The target was the probable glycine cleavage system H protein.

Target sequence: MTSEAKTPEELRYTKTHEWVRIEGDQATIGITDHAQGELTDIVYVDLPAVGTPVRAGASALVLESVKTVADVYAPGDGRISAVNTALKTDPGLINKDPYGQGWILRIQLDRPIPPPELLDAAAYRTLAGSHA

Starting nanobody sequence, numbered sequentially: EVQLLESGGGLVQPGGSLRLSCAASGFTLSDHLMSWVRQAPGKGPEWVSGISHNARLTYYARSVEGRFTISRDNSKNTLYLQMNSLRAEDTAVYYCAKDIGWILRYNSVSGLHRGQGTLVTVSS

Folding the sequences together gives this model.
Amino acid sequence: MTSEAKTPEELRYTKTHEWVRIEGDQATIGITDHAQGELTDIVYVDLPAVGTPVRAGASALVLESVKTVADVYAPGDGRISAVNTALKTDPGLINKDPYGQGWILRIQLDRPIPPPELLDAAAYRTLAGSHA
Amino acid sequence: EVQLLESGGGLVQPGGSLRLSCAASGFTLSDHLMSWVRQAPGKGPEWVSGISHNARLTYYARSVEGRFTISRDNSKNTLYLQMNSLRAEDTAVYYCAKDIGWILRYNSVSGLHRGQGTLVTVSS
């Protein structure tokens, strides 16, 4: 029995499988339902300190799953403004609820993320499906 | 253009050691987690080890933990894998790679940002 990966229409997406919710100068980031399925069970999240500077395309943190490790890339330039501390004790929230309780970090953006860097849901589904 | 070049493979007896190197160019190595991935003949790719962008965290597959050590030298844009206590099941082509979490779903190394690989053969 298989369920399809969800891709909420209201979010924006990166080519490296992060979802992004932009609210003013804040960006909330997590990994997509597709990505959590690919990584399988997440067992550790290396959450950065609040205030840490980030640069678009650079690693903001590392996820460890039962089978591999992956970067979560910052989609824009700025500083970490919040992290989801629930992931310290329950990293599986990323698997269970990737778009809700599985959010990972927030960035206070120094500047708007350029439009070519973000995909809408349709473009992301095409990217995620192209490797099948 | 991202370019990765693996080297240091060869033929070694069980219990022996090898040190693999990966020279990187075309990107800022210090922005990325880097990994070693291996593929034995006729099998799918297996993630072996990873190291965070600043080298503070290292990760190992259970099959190699305690025997392999990953390291990086960001000033030389180079990644290393020290392999000790080698076993026959370690025989594979070894690749260094960027962005591997997404790729392992494909059961193929062809979509990785990786080099051509370096062959390690562990045989009596």
């Amino acid at each position: 029995m298989t369920s399809e990966a969800k891709t909420p229409e209201e979010l924006r997406y990166t080519k490296t499988h992060e979802w992004v919710r932009i609210e003013g100068d804040q960006a909330t980031i997590g990994i997509t339902d597709h990505a959590q399925g690919e990584l399988t069970d997440i067992v550790y999240v290396d959450l950065p300190a609040v205030g840490t500077p980030v640069r678009a395309g650079a690693s903001a943190l590392v996820l460890e799953s039962v089978k591999t490790v992956a970067d979560v890339y910052a989609p824009g330039d700025g500083r970490i403004s919040a992290v989801n501390t629930a992931l310290k004790t329950d990293p599986g929230l990323i698997n269970k609820d990737p778009y809700g309780q599985g959010w990972i970090l927030r960035i206070q953006l120094d500047r708007p993320i350029p439009p070519p860097e973000l995909l809408d849901a349709a473009a992301y589904r095409t990217l995620a499906g192209s490797h099948a | 253009e991202v370019q990765l070049l693996e080297s240091g493979g060869g033929l070694v007896q069980p219990g022996g050691s090898l040190r693999l190197s990966c020279a990187a160019s075309g990107f800022t190595l210090s922005d990325h987690l880097m990994s070693w991935v291996r593929q034995a003949p006729g099998k799918g790719p297996e993630w072996v080890s990873g190291i965070s962008h600043n080298a503070r965290l290292t990760y190992y597959a259970r099959s190699v933990e305690g025997r392999f050590t990953i390291s990086r030298d960001n000033s030389k844009n180079t990644l290393y894998l020290q392999m000790n206590s080698l076993r026959a099941e370690d025989t594979a082509v070894y690749y260094c790679a960027k962005d591997i979490g997404w790729i392992l779903r494909y059961n193929s190394v062809s979509g990785l940002h990786r080099g051509q690989g370096t062959l390690v053969t562990v045989s009596s």

All structures and outcomes described here were predicted by a model, and none was tested experimentally.

## Mutant 1

The L29V+Y106F+N107D variant was predicted to engage the target far more strongly than the starting nanobody, and became the working design. None of the new residues made steady contact, and CDR3 position 106 lost its hydrogen bond and packing with target His131. The benefit may have been indirect: in CDR2, His53 gained packing against target Leu61, Arg56 a salt bridge to target Asp46, and Tyr59 a hydrogen bond to target Glu64.

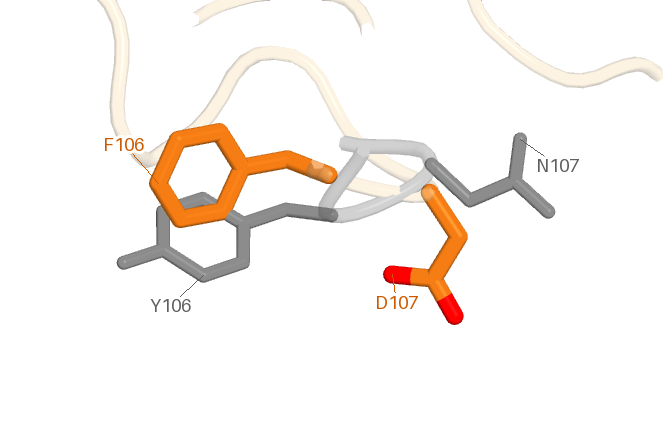
Y106F and N107D, with old side chains gray and new ones orange; target residues, blue in close-ups, are too distant to appear here. Dashes in these pictures mark polar contacts in a single prediction; the text goes by what most predictions agree on, which may be fewer bonds.

## Mutant 2

D99P+W102F+F106R was a likely improvement in the model and was carried forward. In CDR3, Pro99 gave up a hydrogen bond to target Tyr73 but removed a negative charge beside target Asp71, plausibly relieving repulsion. Phe102 added packing against target Leu39 and Ala70, while Arg106 only grazed target Lys67. Their contributions could not be separated.

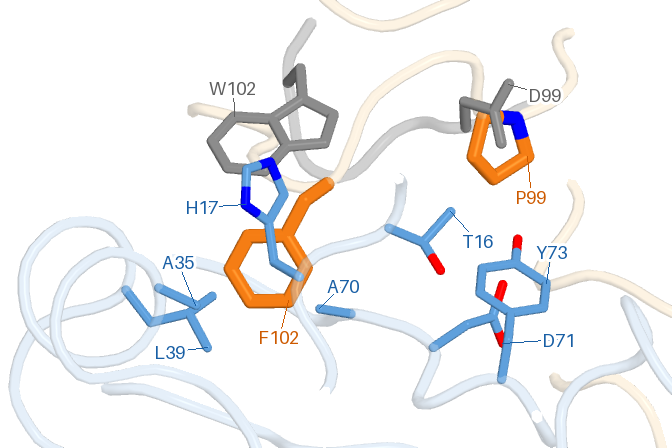
W102F and D99P near target His17, Leu39, Asp71 and Tyr73.

## Mutant 3

The model indicated that H32K+F102L+I103R weakened the interface. In CDR1, Lys32 lost the histidine's hydrogen bond and packing with target Tyr73. Binder Leu102 no longer reached target Ala35, Leu39 or Ala70. New bonds from binder Arg103, including a salt bridge to target Glu18, apparently did not compensate.

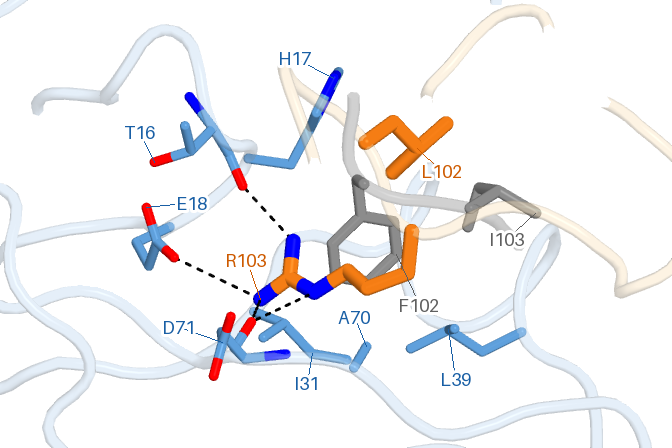
F102L and I103R near target His17, Glu18 and Leu39.

## Mutant 4

V29F+I103L+S110E was expected to leave the nanobody less able to bind. Binder Leu103 gained packing against target Leu39 and Ala70, and positions 29 and 110 still made no steady contact. Among other shifts, binder Leu33 and His53 lost contact with target Val62 and Leu61, respectively, suggesting a less favorable seating of CDR1 and CDR2.

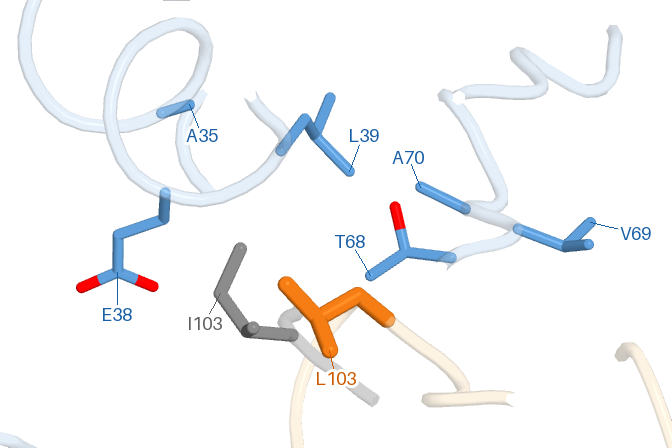
I103L near target Leu39 and Ala70.

## Mutant 5

For H53S, the model expected binding to fall sharply. Serine at this CDR2 position still hydrogen-bonded to target Ser59, but lost the ring's packing against that residue and target Leu61. The hydrogen bond alone therefore appeared insufficient.

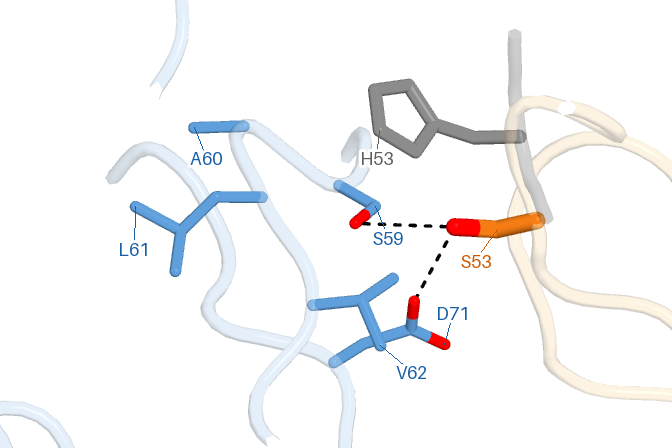
H53S near target Ser59 and Leu61.

## Mutant 6

The F102W variant was predicted to engage the target more strongly than the working design, and replaced it. The restored tryptophan kept phenylalanine's packing against target His17, Ala35, Leu39 and Ala70, and added a backbone hydrogen bond with target Asp71. Binder Leu33 and Leu57 also gained packing, suggesting that the larger ring helped seat the neighboring loops.

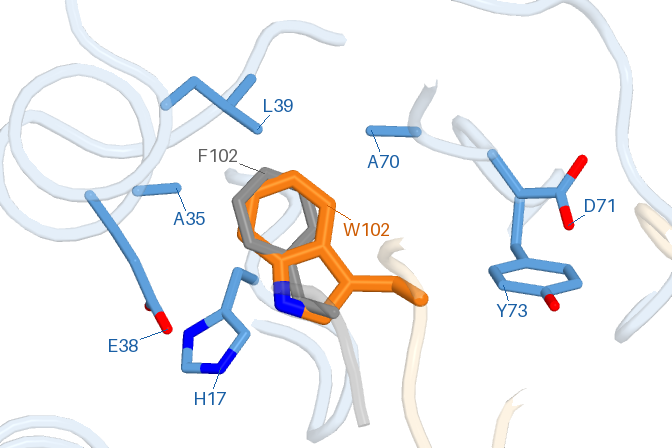
F102W near target His17, Ala35, Leu39 and Asp71.

## Mutant 7

W102F+R106F+S108N was modelled as a major setback. Binder Phe102 lost contact with target Ala70 and Asp71. Binder Arg106 had by now formed hydrogen bonds to the backbone of target Ser65, Val66 and Lys67, whereas Phe106 merely rested against target Thr68. Position 108 made no steady contact. The loss exceeded that from Phe102 alone, pointing to a role for the arginine.

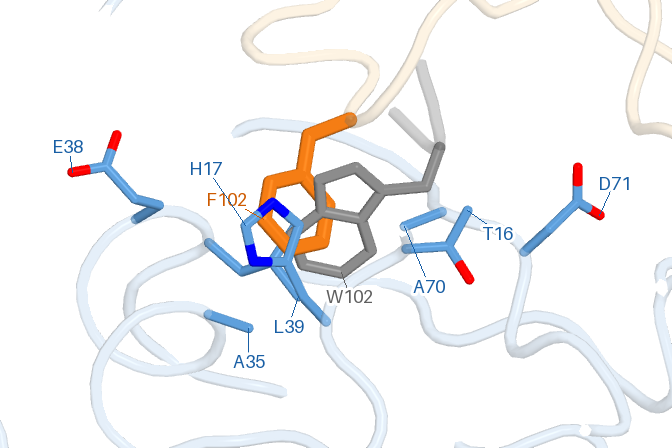
W102F near target His17, Ala70 and Asp71.

## Mutant 8

According to the model, H53K+W102F+I103L greatly weakened the interface. The mutant could not be placed reliably on the target, so its contacts were unknown. It did lack both His53 and Trp102, binder residues favored in single substitutions.

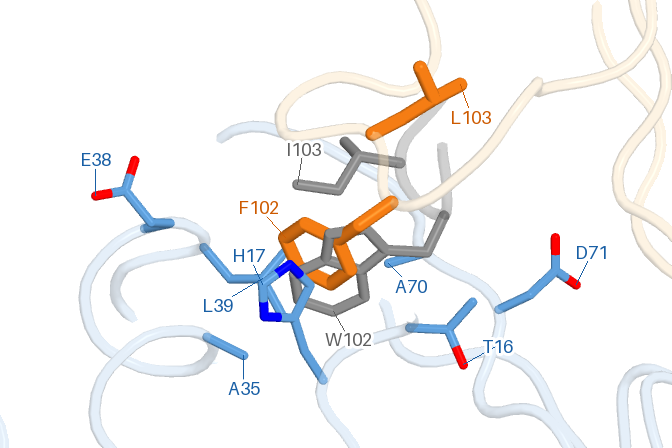
W102F and I103L near target His17, Glu38 and Leu39.

## Mutant 9

S52E+R106G+D107Y was predicted to leave the nanobody far less able to bind. No dependable binding arrangement emerged. The substitutions removed the arginine side chain that had bonded to the target backbone and the aspartate that now paired with target Lys67. They also put a larger, charged residue into CDR2 near hydrophobic target Val62. Any of these could have contributed.

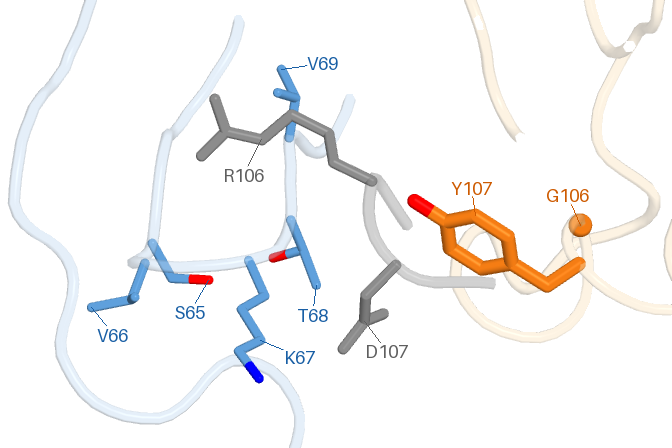
R106G and D107Y, overlaid on the working design's pose, near target Ser65, Val66 and Lys67.

## Mutant 10

For H32Y, the model expected a steep fall in binding. The tyrosine still packed against target Tyr73 but lost histidine's hydrogen bond, and adjacent binder Leu33 lost packing with target Ala70 and Asp71. This CDR1 site seemed to need a compact ring with a suitably placed polar atom.

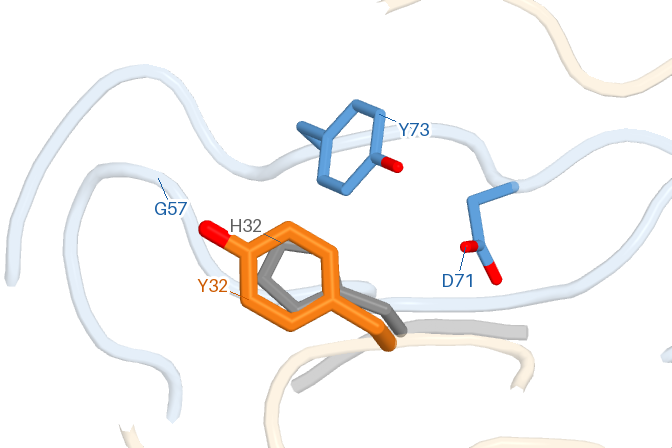
H32Y near target Gly57, Asp71 and Tyr73.

## Mutant 11

In the model, the H53V+W102Q+R106L variant engaged the target far less strongly than the working design. Binder Val53 lost the hydrogen bonds to target Ser59, and Leu106 those to target Ser65 and Val66, as expected of nonpolar side chains. Conversely, the binder's polar Gln102 left the largely hydrophobic patch that tryptophan had covered.

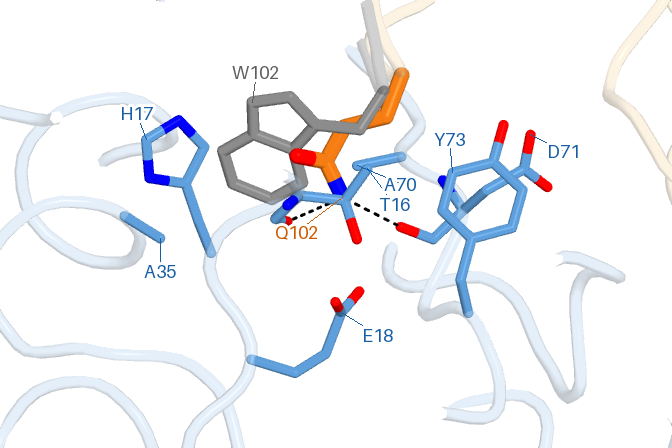
W102Q near target Thr16, Asp71 and Tyr73.

## Mutant 12

H53Y+Y59L+L104F was a large predicted setback. Binder Tyr53 packed more widely and bonded to the backbone of target Ala60, but gave up the hydrogen bonds to target Ser59. Binder Leu59 lost tyrosine's bond to target Glu64, while Phe104 kept the backbone bond with target Val69. Broader packing apparently did not replace CDR2's original polar contacts.

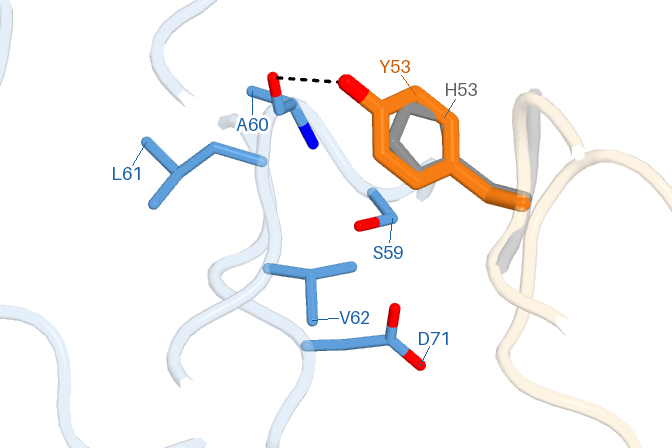
H53Y near target Ser59, Ala60, Leu61 and Val62.

## Mutant 13

The model indicated that L104I weakened the interface. This CDR3 residue retained its backbone hydrogen bond with target Val69 and added packing there, while binder Asp107 lost packing against target Lys67. Branching close to the backbone may have strained the loop, although the contacts did not clearly explain the result.

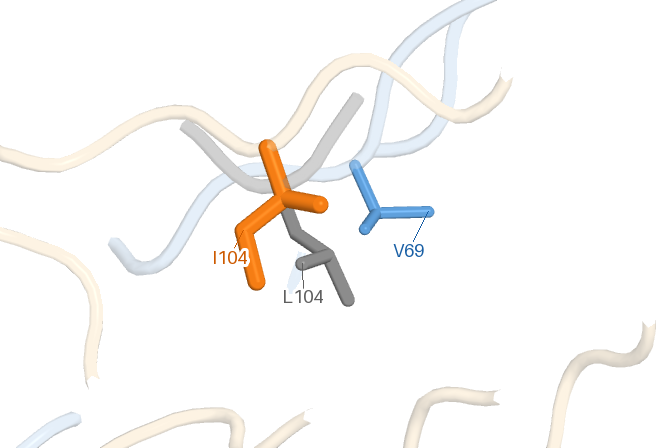
L104I beside target Val69.

## Mutant 14

D31T+I103V+L104W was expected to leave the nanobody much less able to bind. In CDR1, neutral Thr31 lost the salt bridge to target Arg55, and His32 lost its hydrogen bond to target Tyr73. In CDR3, Val103 traded contact with target Glu38 for Ala70, and Trp104 added packing against target Val69, seemingly too little to offset those losses.

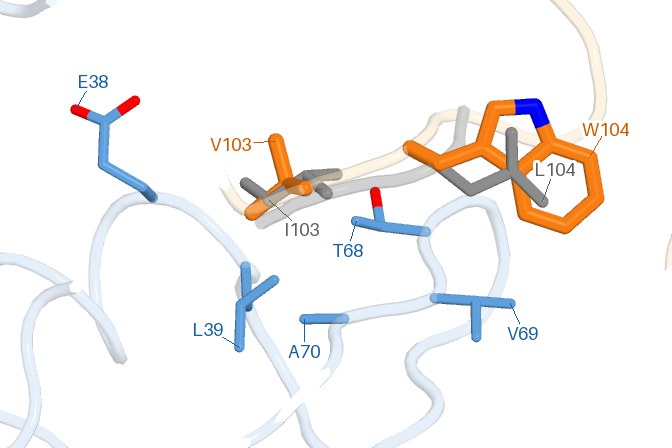
I103V and L104W near target Leu39, Thr68 and Val69.

## Mutant 15

For D31S+R56K+L104V, the model expected binding to fall. Binder Lys56 preserved the salt bridge to target Asp46, but Ser31 lost the one to target Arg55. Binder Val104 added packing against target Val69, while nearby Arg106 lost its bond to target Ser65. Both the missing charge and a disturbed CDR3 were plausible causes.

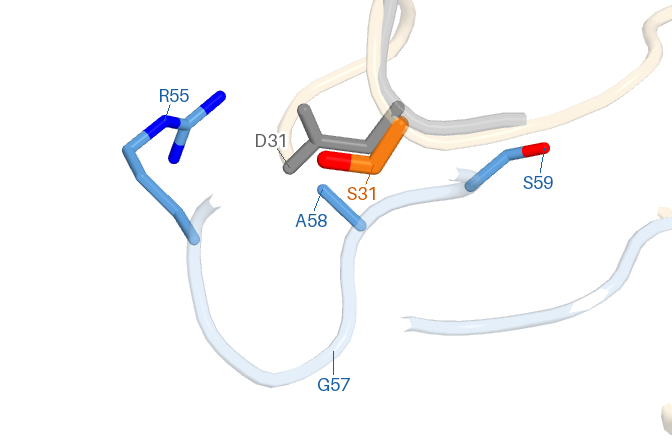
D31S near target Arg55, Ala58 and Ser59.

## Mutant 16

The W102F+R105Y+R106F variant was predicted to engage the target far less strongly than the working design. Binder Phe102 touched only target His17, and Phe106 again lacked arginine's hydrogen bonds to the target loop. A new hydrogen bond from binder Tyr105 to target Glu38 apparently could not make up the difference.

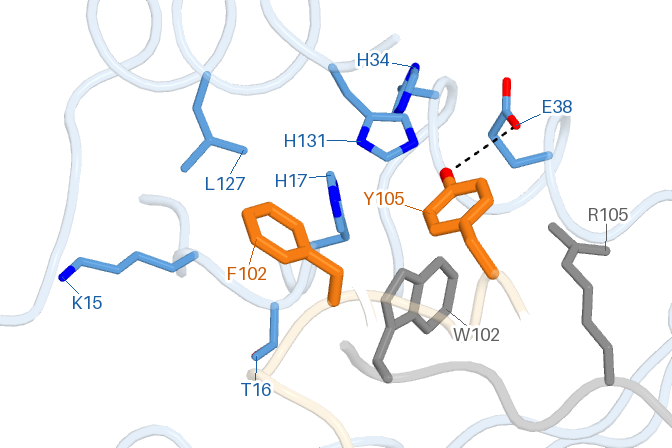
W102F and R105Y near target His17 and Glu38.

## Mutant 17

H53Y+L57Y+Y59R was likely a major setback, according to the model. In CDR2, Tyr57 gained a hydrogen bond and Arg59 a salt bridge to target Glu64. However, binder Tyr53 again lost the hydrogen bonds to target Ser59, and binder Leu104 lost its backbone bond with target Val69. The bulkier CDR2 may have shifted CDR3.

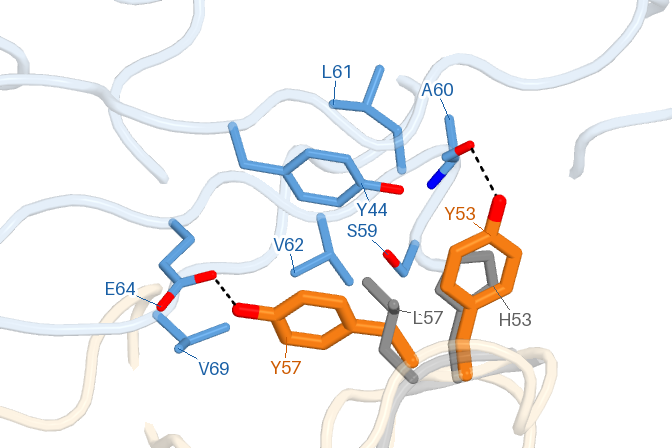
H53Y and L57Y near target Tyr44, Ser59, Val62 and Glu64.

## Final design and target preferences

Mutant 6 was the best design overall and was predicted to bind far better than the start. It carried L29V+D99P+Y106R+N107D, with Trp102 restored.

Final sequence: EVQLLESGGGLVQPGGSLRLSCAASGFTVSDHLMSWVRQAPGKGPEWVSGISHNARLTYYARSVEGRFTISRDNSKNTLYLQMNSLRAEDTAVYYCAKPIGWILRRDSVSGLHRGQGTLVTVSS

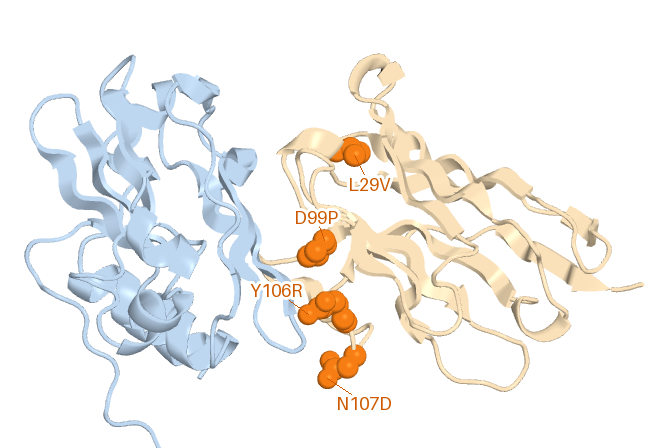
The final complex, with the target pale blue, the binder pale orange and side chains differing from the start as orange spheres.

The predictions favored a binder that engaged the target with all three loops. In CDR1, they favored an acidic residue at 31 opposite target Arg55 and histidine at 32 against target Tyr73. In CDR2, they favored histidine at 53 for its combined packing and hydrogen bonding at target Ser59, supported by a positive charge at 56 for target Asp46 and tyrosine at 59 for target Glu64.

In CDR3, the preferred residues were tryptophan at 102 over the patch around target Leu39, leucine at 104, arginine at 106 for the backbone of the target's Ser65–Lys67 loop, and aspartate at 107 for target Lys67. Single substitutions supported the choices at binder positions 32, 53, 102 and 104; the others were inferred from contacts and combined substitutions.

The predictions argued against replacing either interface histidine, shrinking Trp102, enlarging the CDR2 contact residues and, more tentatively, placing a negative charge beside target Asp71. Extra packing was generally not rewarded when it came at the cost of existing hydrogen bonds or salt bridges.